# Designing a nanobody against a DUF4325 domain-containing protein

This site on a DUF4325 domain-containing protein from Actinomycetes sets hydrophobic side chains among glutamates, an aspartate and arginines, spread over helices and loops. The chemical problem is to cover the greasy surface while compensating any charged groups that lose their water.

Target sequence: MMGRHHLYRVSEHGSFLATRSTAKLARESLEHEASTAPHDAEIIIDFTGVDAMTISFADEFLGKFYVAVATGDVAVSAVLLRGLNEETLETMQICLDRRELMAATVDGDEIHLIAAPEHLDETYRHAVALRRFRAGELSERLGVTLQNVNNRLKRLVSSGTLKREKSIPSNRGGKEFVYTIPGSWCEGTT

Starting nanobody: DVQLVESGGGLVQAGGSLRLSCAASGFTLSDYDMYWGRQAPGKGREWVSGITLILGTTAYASSVKGRFTISRDNAKNTLYLQMNNLKPEDTALYYCARLGFDFDTGKDNNYWGQGTQVTVSS

Folding the sequences together gives this model.
């Protein structure tokens, strides 16, 4: 069974997205749909059919949405961008970078970060290779302390780019969180 | 001072062509997203065509796609709209706009021209 997801089709607002007033309506619609989706659902924001957007639109629509995700004002299991072209990708990178935010994007069956600091981008690449892991496994793979990895993982989870499952008992009686990469391998537009 | 001055409108028969110009002063045109809009009598504003600052990507409203072409000449700091195969429903006041966003204030930094009239007779 595929994991739960909710597809948000940006092109329903147009193919050239220019105004902040349209962007505010789109953000409110997205926030409403995210709040009514099952709380374990992954949100897929699909730009297929969008040729371009202005920086004003992108900031009002998704700049503010990603702030709300990072602060916990919008509760989501994960958020994925899909269908970005060269123009919309550059615009998203500018908006996210200026707000010191990052996002996960899916291209085919590949997932990666945009606008991430280099160390989090490297961390995410290793996390993608593992797919499902505990912090210790990633710490060994990166050659950094467990405390450092835990700090990185906290940032990735709060940004909606990585999922954290409930803890699992260790063989010595302790408990550890299990982390998973979002996205059921782009099963298409379900 | 930021200024956008449209010209090239006029009366034309259906099937004809016009080329609109938007001369920009007080800023470098290629540093901004630019677009053409129009407003027919008694109707709201309608987006017509845009060109992006980042990659120069052009886009068009479905009602004009294939007939209108947006372009710019950076040496003249001028935006153009070539309008071919004009129809009576294209009759409107056409205006250009500079779209900007100021991250420091969190506000749009948009400027609009006064417009140039295009009238298409049947």
């Amino acid at each position: 069974m595929m994991g739960r997801h909710h597809l948000y089709r940006v092109s329903e607002h147009g193919s050239f997205l220019a105004t902040r007033s349209t962007a505010k309506l789109a953000r409110e619609s997205l926030e409403h749909e995210a709040s009514t989706a099952p709380h374990d659902a992954e949100i897929i924001i699909d730009f297929t059919g969008v040729d371009a957007m202005t920086i004003s639109f992108a900031d009002e629509f998704l700049g503010k949405f990603y702030v709300a995700v990072a602060t916990g004002d919008v509760a989501v299991s994960a958020v994925l961008l899909r269908g970005l072209n060269e123009e919309t990708l550059e615009t998203m990178q500018i908006c996210l970078d200026r707000r010191e935010l990052m996002a996960a994007t899916v291209d085919g069956d590949e997932i990666h970060l945009i606008a991430a600091p280099e160390h989090l981008d490297e961390t995410y690449r290793h996390a993608v290779a593992l797919r499902r892991f505990r912090a210790g496994e990633l710490s060994e793979r990166l050659g950094v302390t467990l405390q450092n990895v835990n700090n990185r993982l906290k940032r990735l989870v709060s940004s909606g780019t990585l999922k954290r499952e409930k803890s699992i008992p260790s063989n010595r009686g302790g408990k550890e969180f299990v982390y998973t990469i979002p996205g059921s391998w782009c099963e298409g537009t379900t | 001072d930021v200024q956008l001055v449209e010209s090239g409108g006029g009366l034309v028969q259906a099937g004809g062509s016009l080329r609109l110009s938007c001369a920009a002063s007080g800023f470098t045109l290629s540093d901004y997203d630019m677009y053409w809009g129009r407003q027919a009598p008694g109707k709201g504003r309608e987006w017509v065509s845009g060109i992006t600052l980042i990659l120069g990507t052009t886009a068009y409203a479905s009602s004009v796609k294939g007939r209108f072409t947006i372009s710019r000449d950076n040496a003249k700091n001028t935006l153009y709209l070539q309008m071919n195969n004009l129809k009576p429903e294209d009759t409107a006041l056409y205006y250009c706009a500079r779209l900007g966003f100021d991250f420091d204030t969190g506000k749009d930094n948009n400027y609009w021209g006064q417009g140039t009239q295009v009238t298409v007779s049947s």

Numbering runs sequentially along each chain rather than following an antibody scheme. All structures and outcomes here are computed, not measured, and real binding may differ.

At the start, the binder's CDR2 loop lies against target F16 and the helix running from E86 through I94. Its CDR3 reaches target R20, I55, S56 and R98.

Design 1. Let's talk about L55S, which is predicted to hurt binding. The CDR2 leucine rests against target E86 and E87, with a backbone hydrogen bond to E87. Serine is probably too short to cover those glutamates, although the variant has no reliable placement in which to check this. Leucine stays.

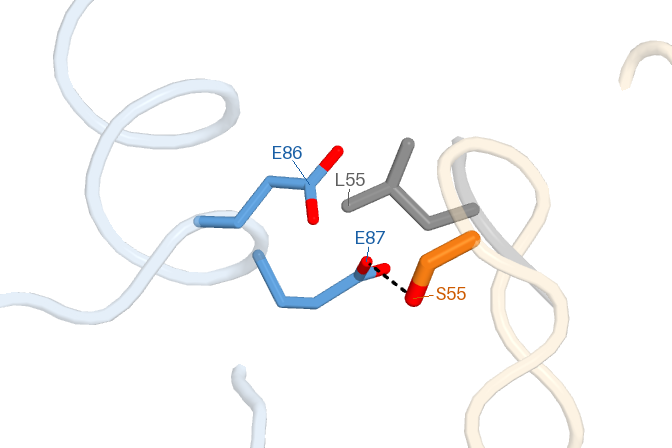
L55S beside target E86 and E87, with the old side chain gray, the new one orange and target residues blue. In every panel, a dashed line is a polar contact in that particular model; some don't hold up in repeat predictions, and the text doesn't count them.

Design 2. Next to the best design so far, the I51V variant is expected to bind about equally well. Isoleucine and valine both only graze target F16 from this CDR2 position, so trimming a methyl group changes little at the interface. The edit is not kept.

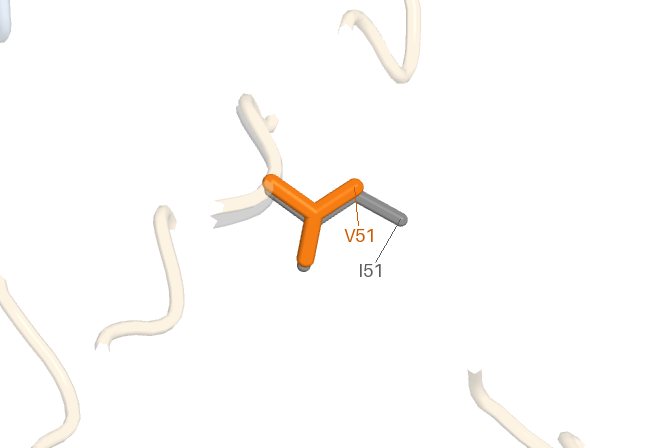
I51V, with no target residue close enough to be drawn.

Design 3. The computed outcome for L99F, against the best design so far, is a gain. The CDR3 leucine hardly reaches target A18 and T54, whereas phenylalanine settles onto T54, and binder Y35 now meets target A18. The larger ring plausibly fills space that leucine leaves open. L99F is carried forward.

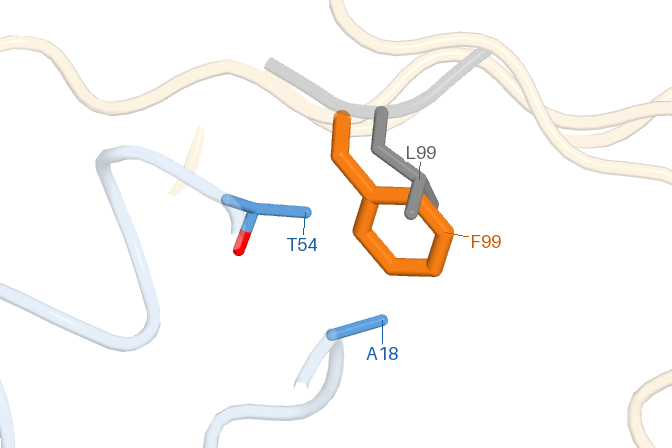
L99F with target A18 and T54.

Design 4. With F103E applied, predicted binding is reduced. The CDR3 phenylalanine lies against target I55 and R98. Glutamate forms a salt bridge with that arginine but loses the isoleucine. Charged groups are already well solvated, so the new pairing may not repay the lost hydrophobic contact. Phenylalanine stays.

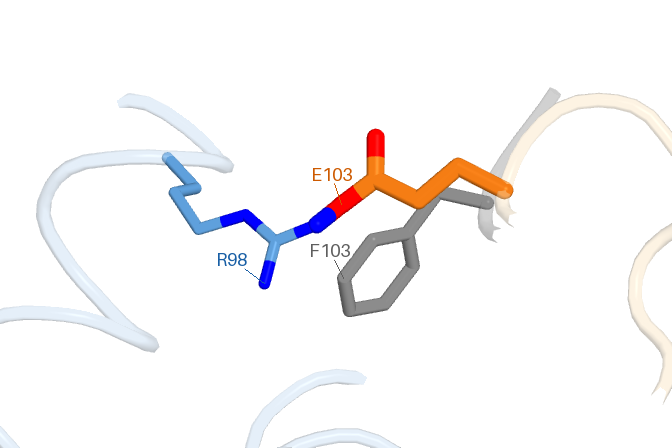
F103E with target R98, the old binder laid onto the new pose.

Design 5. The expectation is that L55R weakens binding. Arginine still lies along target E86 and E87 and adds salt bridges to E86 and E90, but the backbone hydrogen bond to E87 disappears. Taken with L55S, this suggests that leucine's fit matters more here than charge complementarity. The edit is dropped.

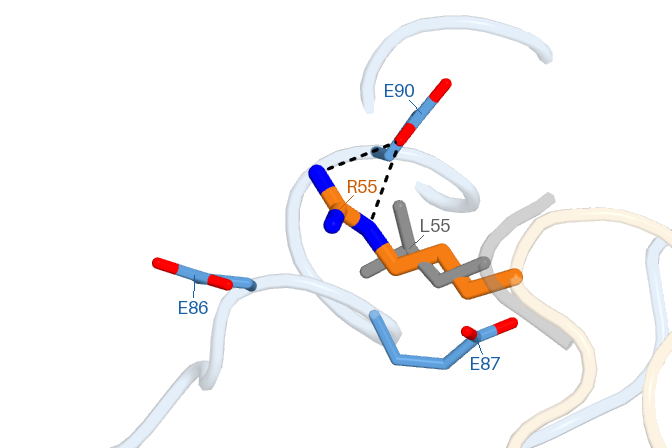
L55R with target E86, E87 and E90.

Design 6. I54L in the binder: predicted to improve on the best design so far. This CDR2 side chain keeps target E90 and I94 and exchanges target I55 for T91, while binder F101 loses contact with target R20. Leucine branches farther from the backbone, which may suit the helix surface, but the contacts alone do not explain the gain. I54L is kept alongside L99F.

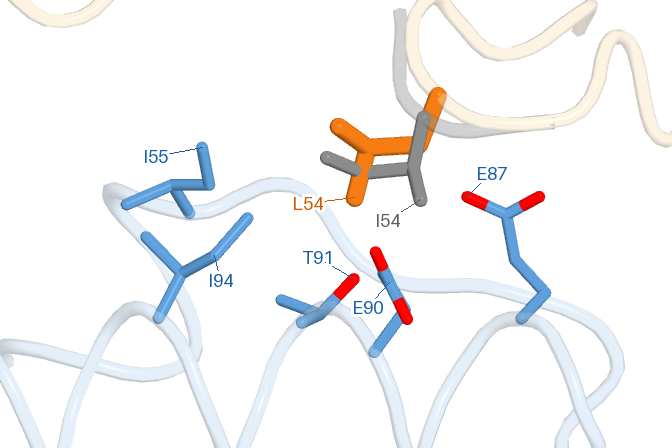
I54L with target I55, E87, E90, T91 and I94.

Design 7. Consider T57V/D108P, which is predicted to hurt binding badly. Beforehand, binder T57 in CDR2 hydrogen-bonds to target E87, while binder D108 in CDR3 forms a salt bridge with target R20 and a hydrogen bond with S56. Neither new side chain can make those bonds, and proline also constrains the backbone. No dependable complex emerges, and this design cannot separate the edits. Both are dropped.

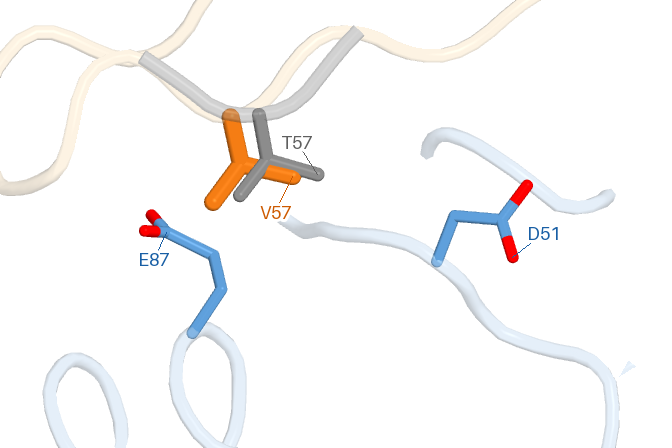
T57V with target D51 and E87.

Design 8. Next to the best design so far, the D33Y/T57N variant is expected to bind far worse. Binder D33 in CDR1 sits against target T54, and binder T57 against target E87. A bulky tyrosine might crowd the former spot, and asparagine might fit the latter poorly, but the variant's placement is too uncertain to tell. Neither edit is kept.

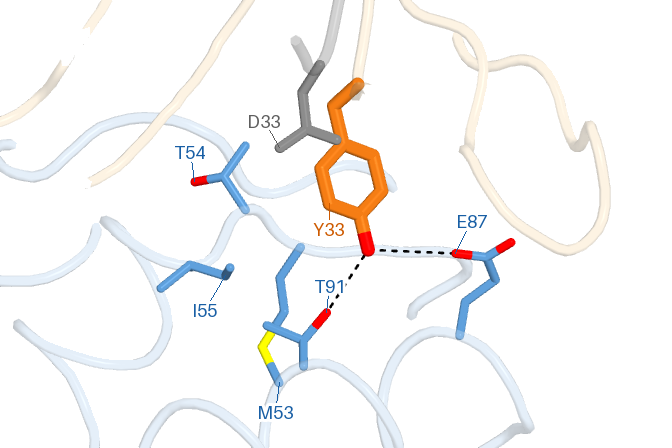
D33Y with target M53, T54, I55, E87 and T91.

Design 9. The computed outcome for T52S/A59S, against the best design so far, is a gain. In CDR2, S52 keeps threonine's hydrogen bond to target E87 while shedding its packing against F16 and E87. Binder S59 retains alanine's contacts with target F16 and D51 and adds hydrogen bonds to S15 and D51. Binder T57 also comes to rest on target D51. The added hydroxyl is an appealing explanation, but neither edit is tested alone. Both are carried forward.

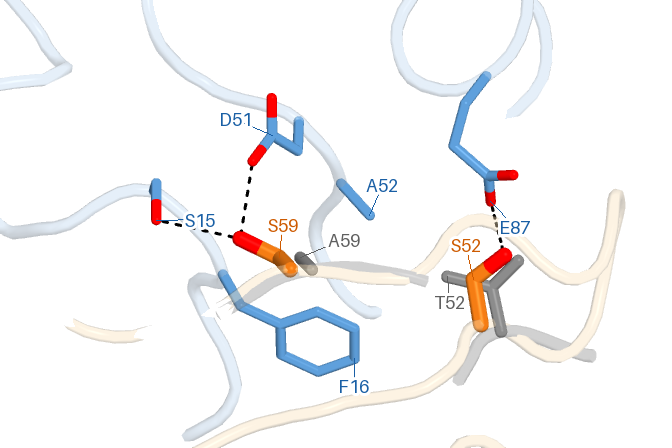
T52S/A59S with target S15, F16, D51, A52 and E87.

Design 10. With T57N applied alone, modelled binding is reduced. Threonine nestles against target D51 and E87 and hydrogen-bonds to the latter, whereas asparagine bonds only to the D51 backbone. Target E87 now touches binder S52 and L54 and lies near the like-charged binder D33. Losing threonine's snug packing is a plausible cause. Threonine stays.

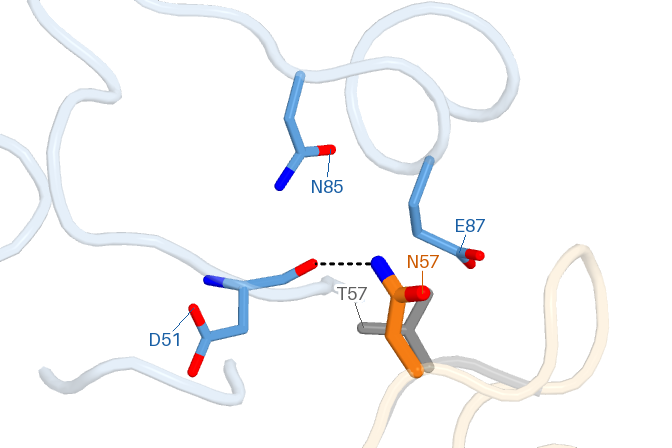
T57N with target D51, N85 and E87.

Design 11. The prediction is that Y35V/F101E weakens binding. Binder position 35 in CDR1 switches from target A18 to F16, and position 101 in CDR3 trades packing against target I55 and R98 for salt bridges with R20 and R98. Elsewhere, binder F99 loses target T54, binder F103 loses target I94, and binder D108 loses its hydrogen bond to target S56. CDR3 seems to sit less well overall, though either edit could be responsible. Both are dropped.

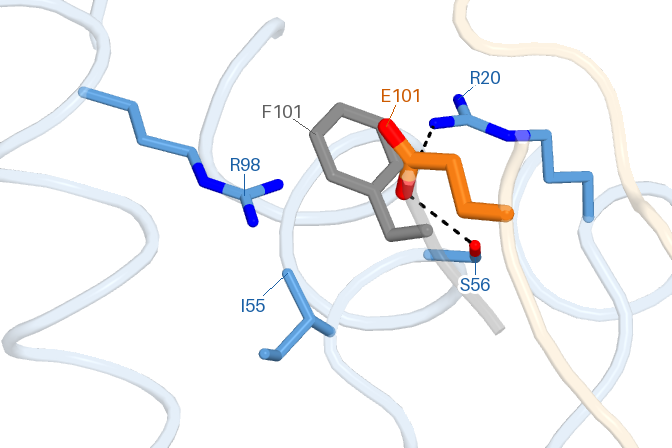
F101E with target R20, I55, S56 and R98.

Design 12. S52P in the binder: predicted to fall far below the best design so far. Proline lacks the hydroxyl with which serine, like threonine before it, bonds to target E87, and its ring may distort CDR2. The variant cannot be placed with confidence, so both explanations are tentative. Serine stays.

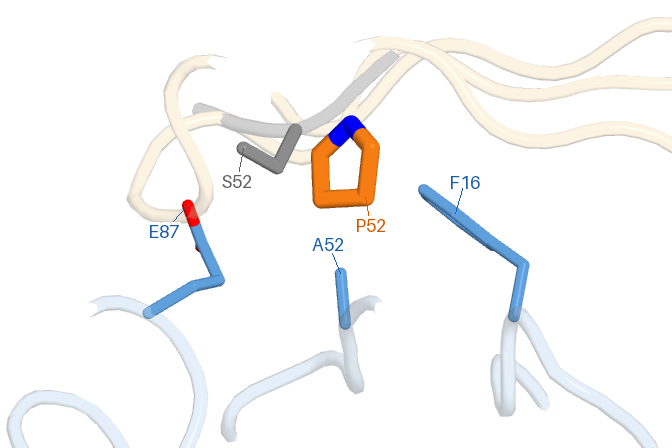
S52P laid onto the earlier design's pose, with target F16, A52 and E87.

Design 13. Let's talk about G100Q, which is expected to hurt binding. Glycine and glutamine both merely brush target S56, and binder F101 regains target R20, so the contacts do not explain the loss. Perhaps CDR3 needs a backbone shape that glycine adopts more easily. Glycine stays.

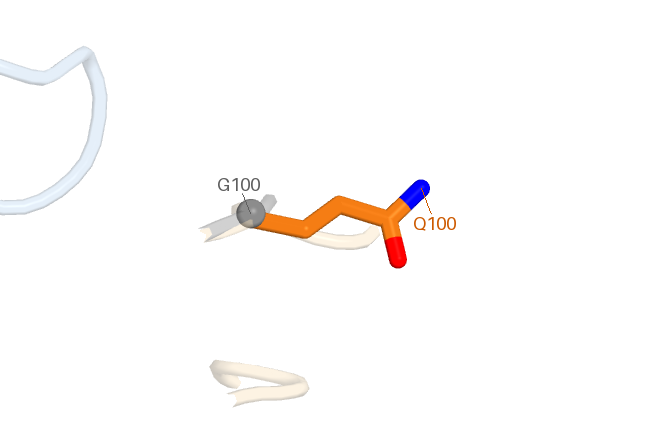
G100Q, with no target residue near enough to be drawn.

Design 14. Next to the best design so far, the T57V variant is predicted to bind about as well. Valine loses the hydrogen bond to target E87 but stays snug against D51 and E87. As with T57N, target E87 touches binder S52 and nears binder D33, so that repulsion alone is unlikely to explain asparagine's loss. The branched shape shared by threonine and valine seems to matter more than the hydroxyl. This also casts suspicion on D108P in design 7, although the surrounding sequence differs. Threonine is retained.

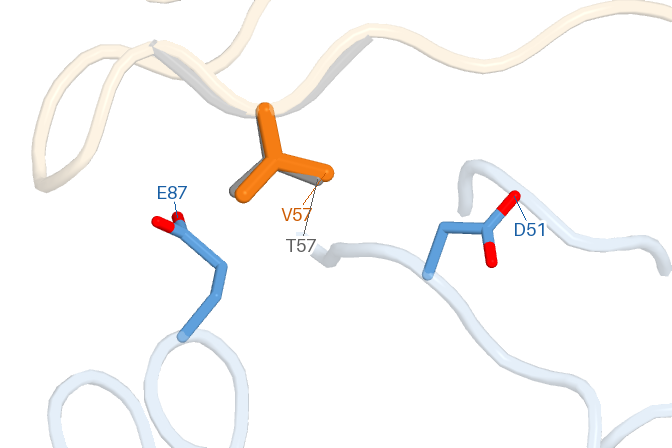
T57V beside target D51 and E87.

Design 15. The computed outcome for F101Y, against the best design so far, is a wash. Tyrosine keeps the ring's contact with target I55 and gives up target R98, suggesting that covering the isoleucine is this position's main job. Phenylalanine is retained.

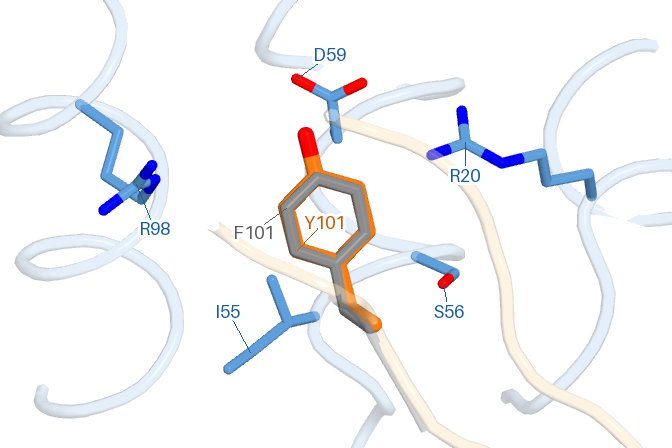
F101Y with target R20, I55, S56, D59 and R98.

Design 16. With S59I applied, predicted binding is sharply reduced. Isoleucine still touches target F16 and D51 but cannot make serine's hydrogen bonds to S15 and D51. Binder T57 loses target D51, while binder Y35 gains target F16. A bulky hydrocarbon probably crowds this spot and shields the aspartate from water without offering it a partner. Serine stays.

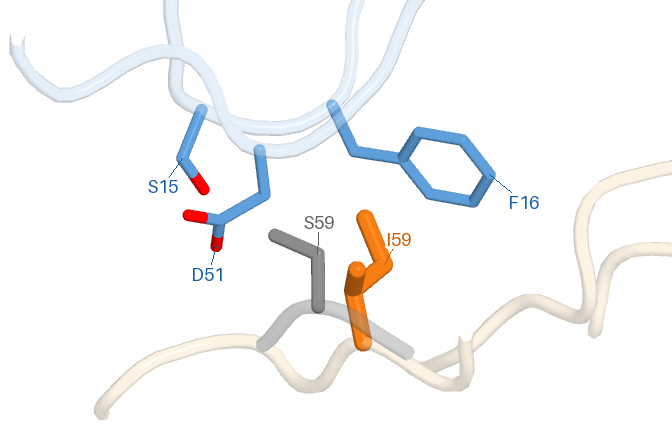
S59I with target S15, F16 and D51.

The best design overall is design 9, which carries T52S/I54L/A59S/L99F. It is predicted to bind far better than the starting nanobody, and its interface is modelled with confidence.

Final sequence: DVQLVESGGGLVQAGGSLRLSCAASGFTLSDYDMYWGRQAPGKGREWVSGISLLLGTTSYASSVKGRFTISRDNAKNTLYLQMNNLKPEDTALYYCARFGFDFDTGKDNNYWGQGTQVTVSS

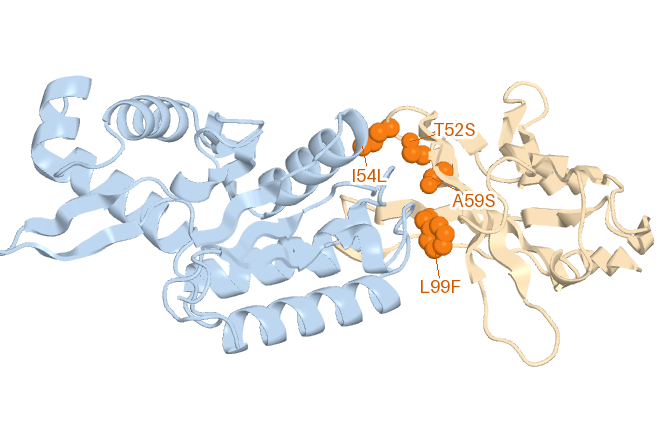
The whole final complex, with the target pale blue, the binder pale orange and side chains that differ from the start as orange spheres.

For this target, the predictions favor aromatic side chains in CDR3: F99 over target A18, T19 and T54, phenylalanine or tyrosine at 101 over target I55, and F103 over target I55, I94 and R98. Glycine is preferred to glutamine at binder position 100. Binder D108 pairs with target R20 and S56, while binder D33, Y35 and W47 meet target T54, A18 and F16 respectively, though none of these is tested alone.

In CDR2, they favor leucines at 54 and 55 along the target helix, with small hydroxyl-bearing side chains at 52, facing target E87, and at 59, facing target S15 and D51. Binder position 57 suits a compact branched residue, either threonine or valine.

The predictions argue against proline at binder position 52, hydrophobic bulk at 59, asparagine at 57 and serine at 55. They also discourage replacing a well-fitted hydrophobic side chain with a charged one, even where the target offers a salt bridge.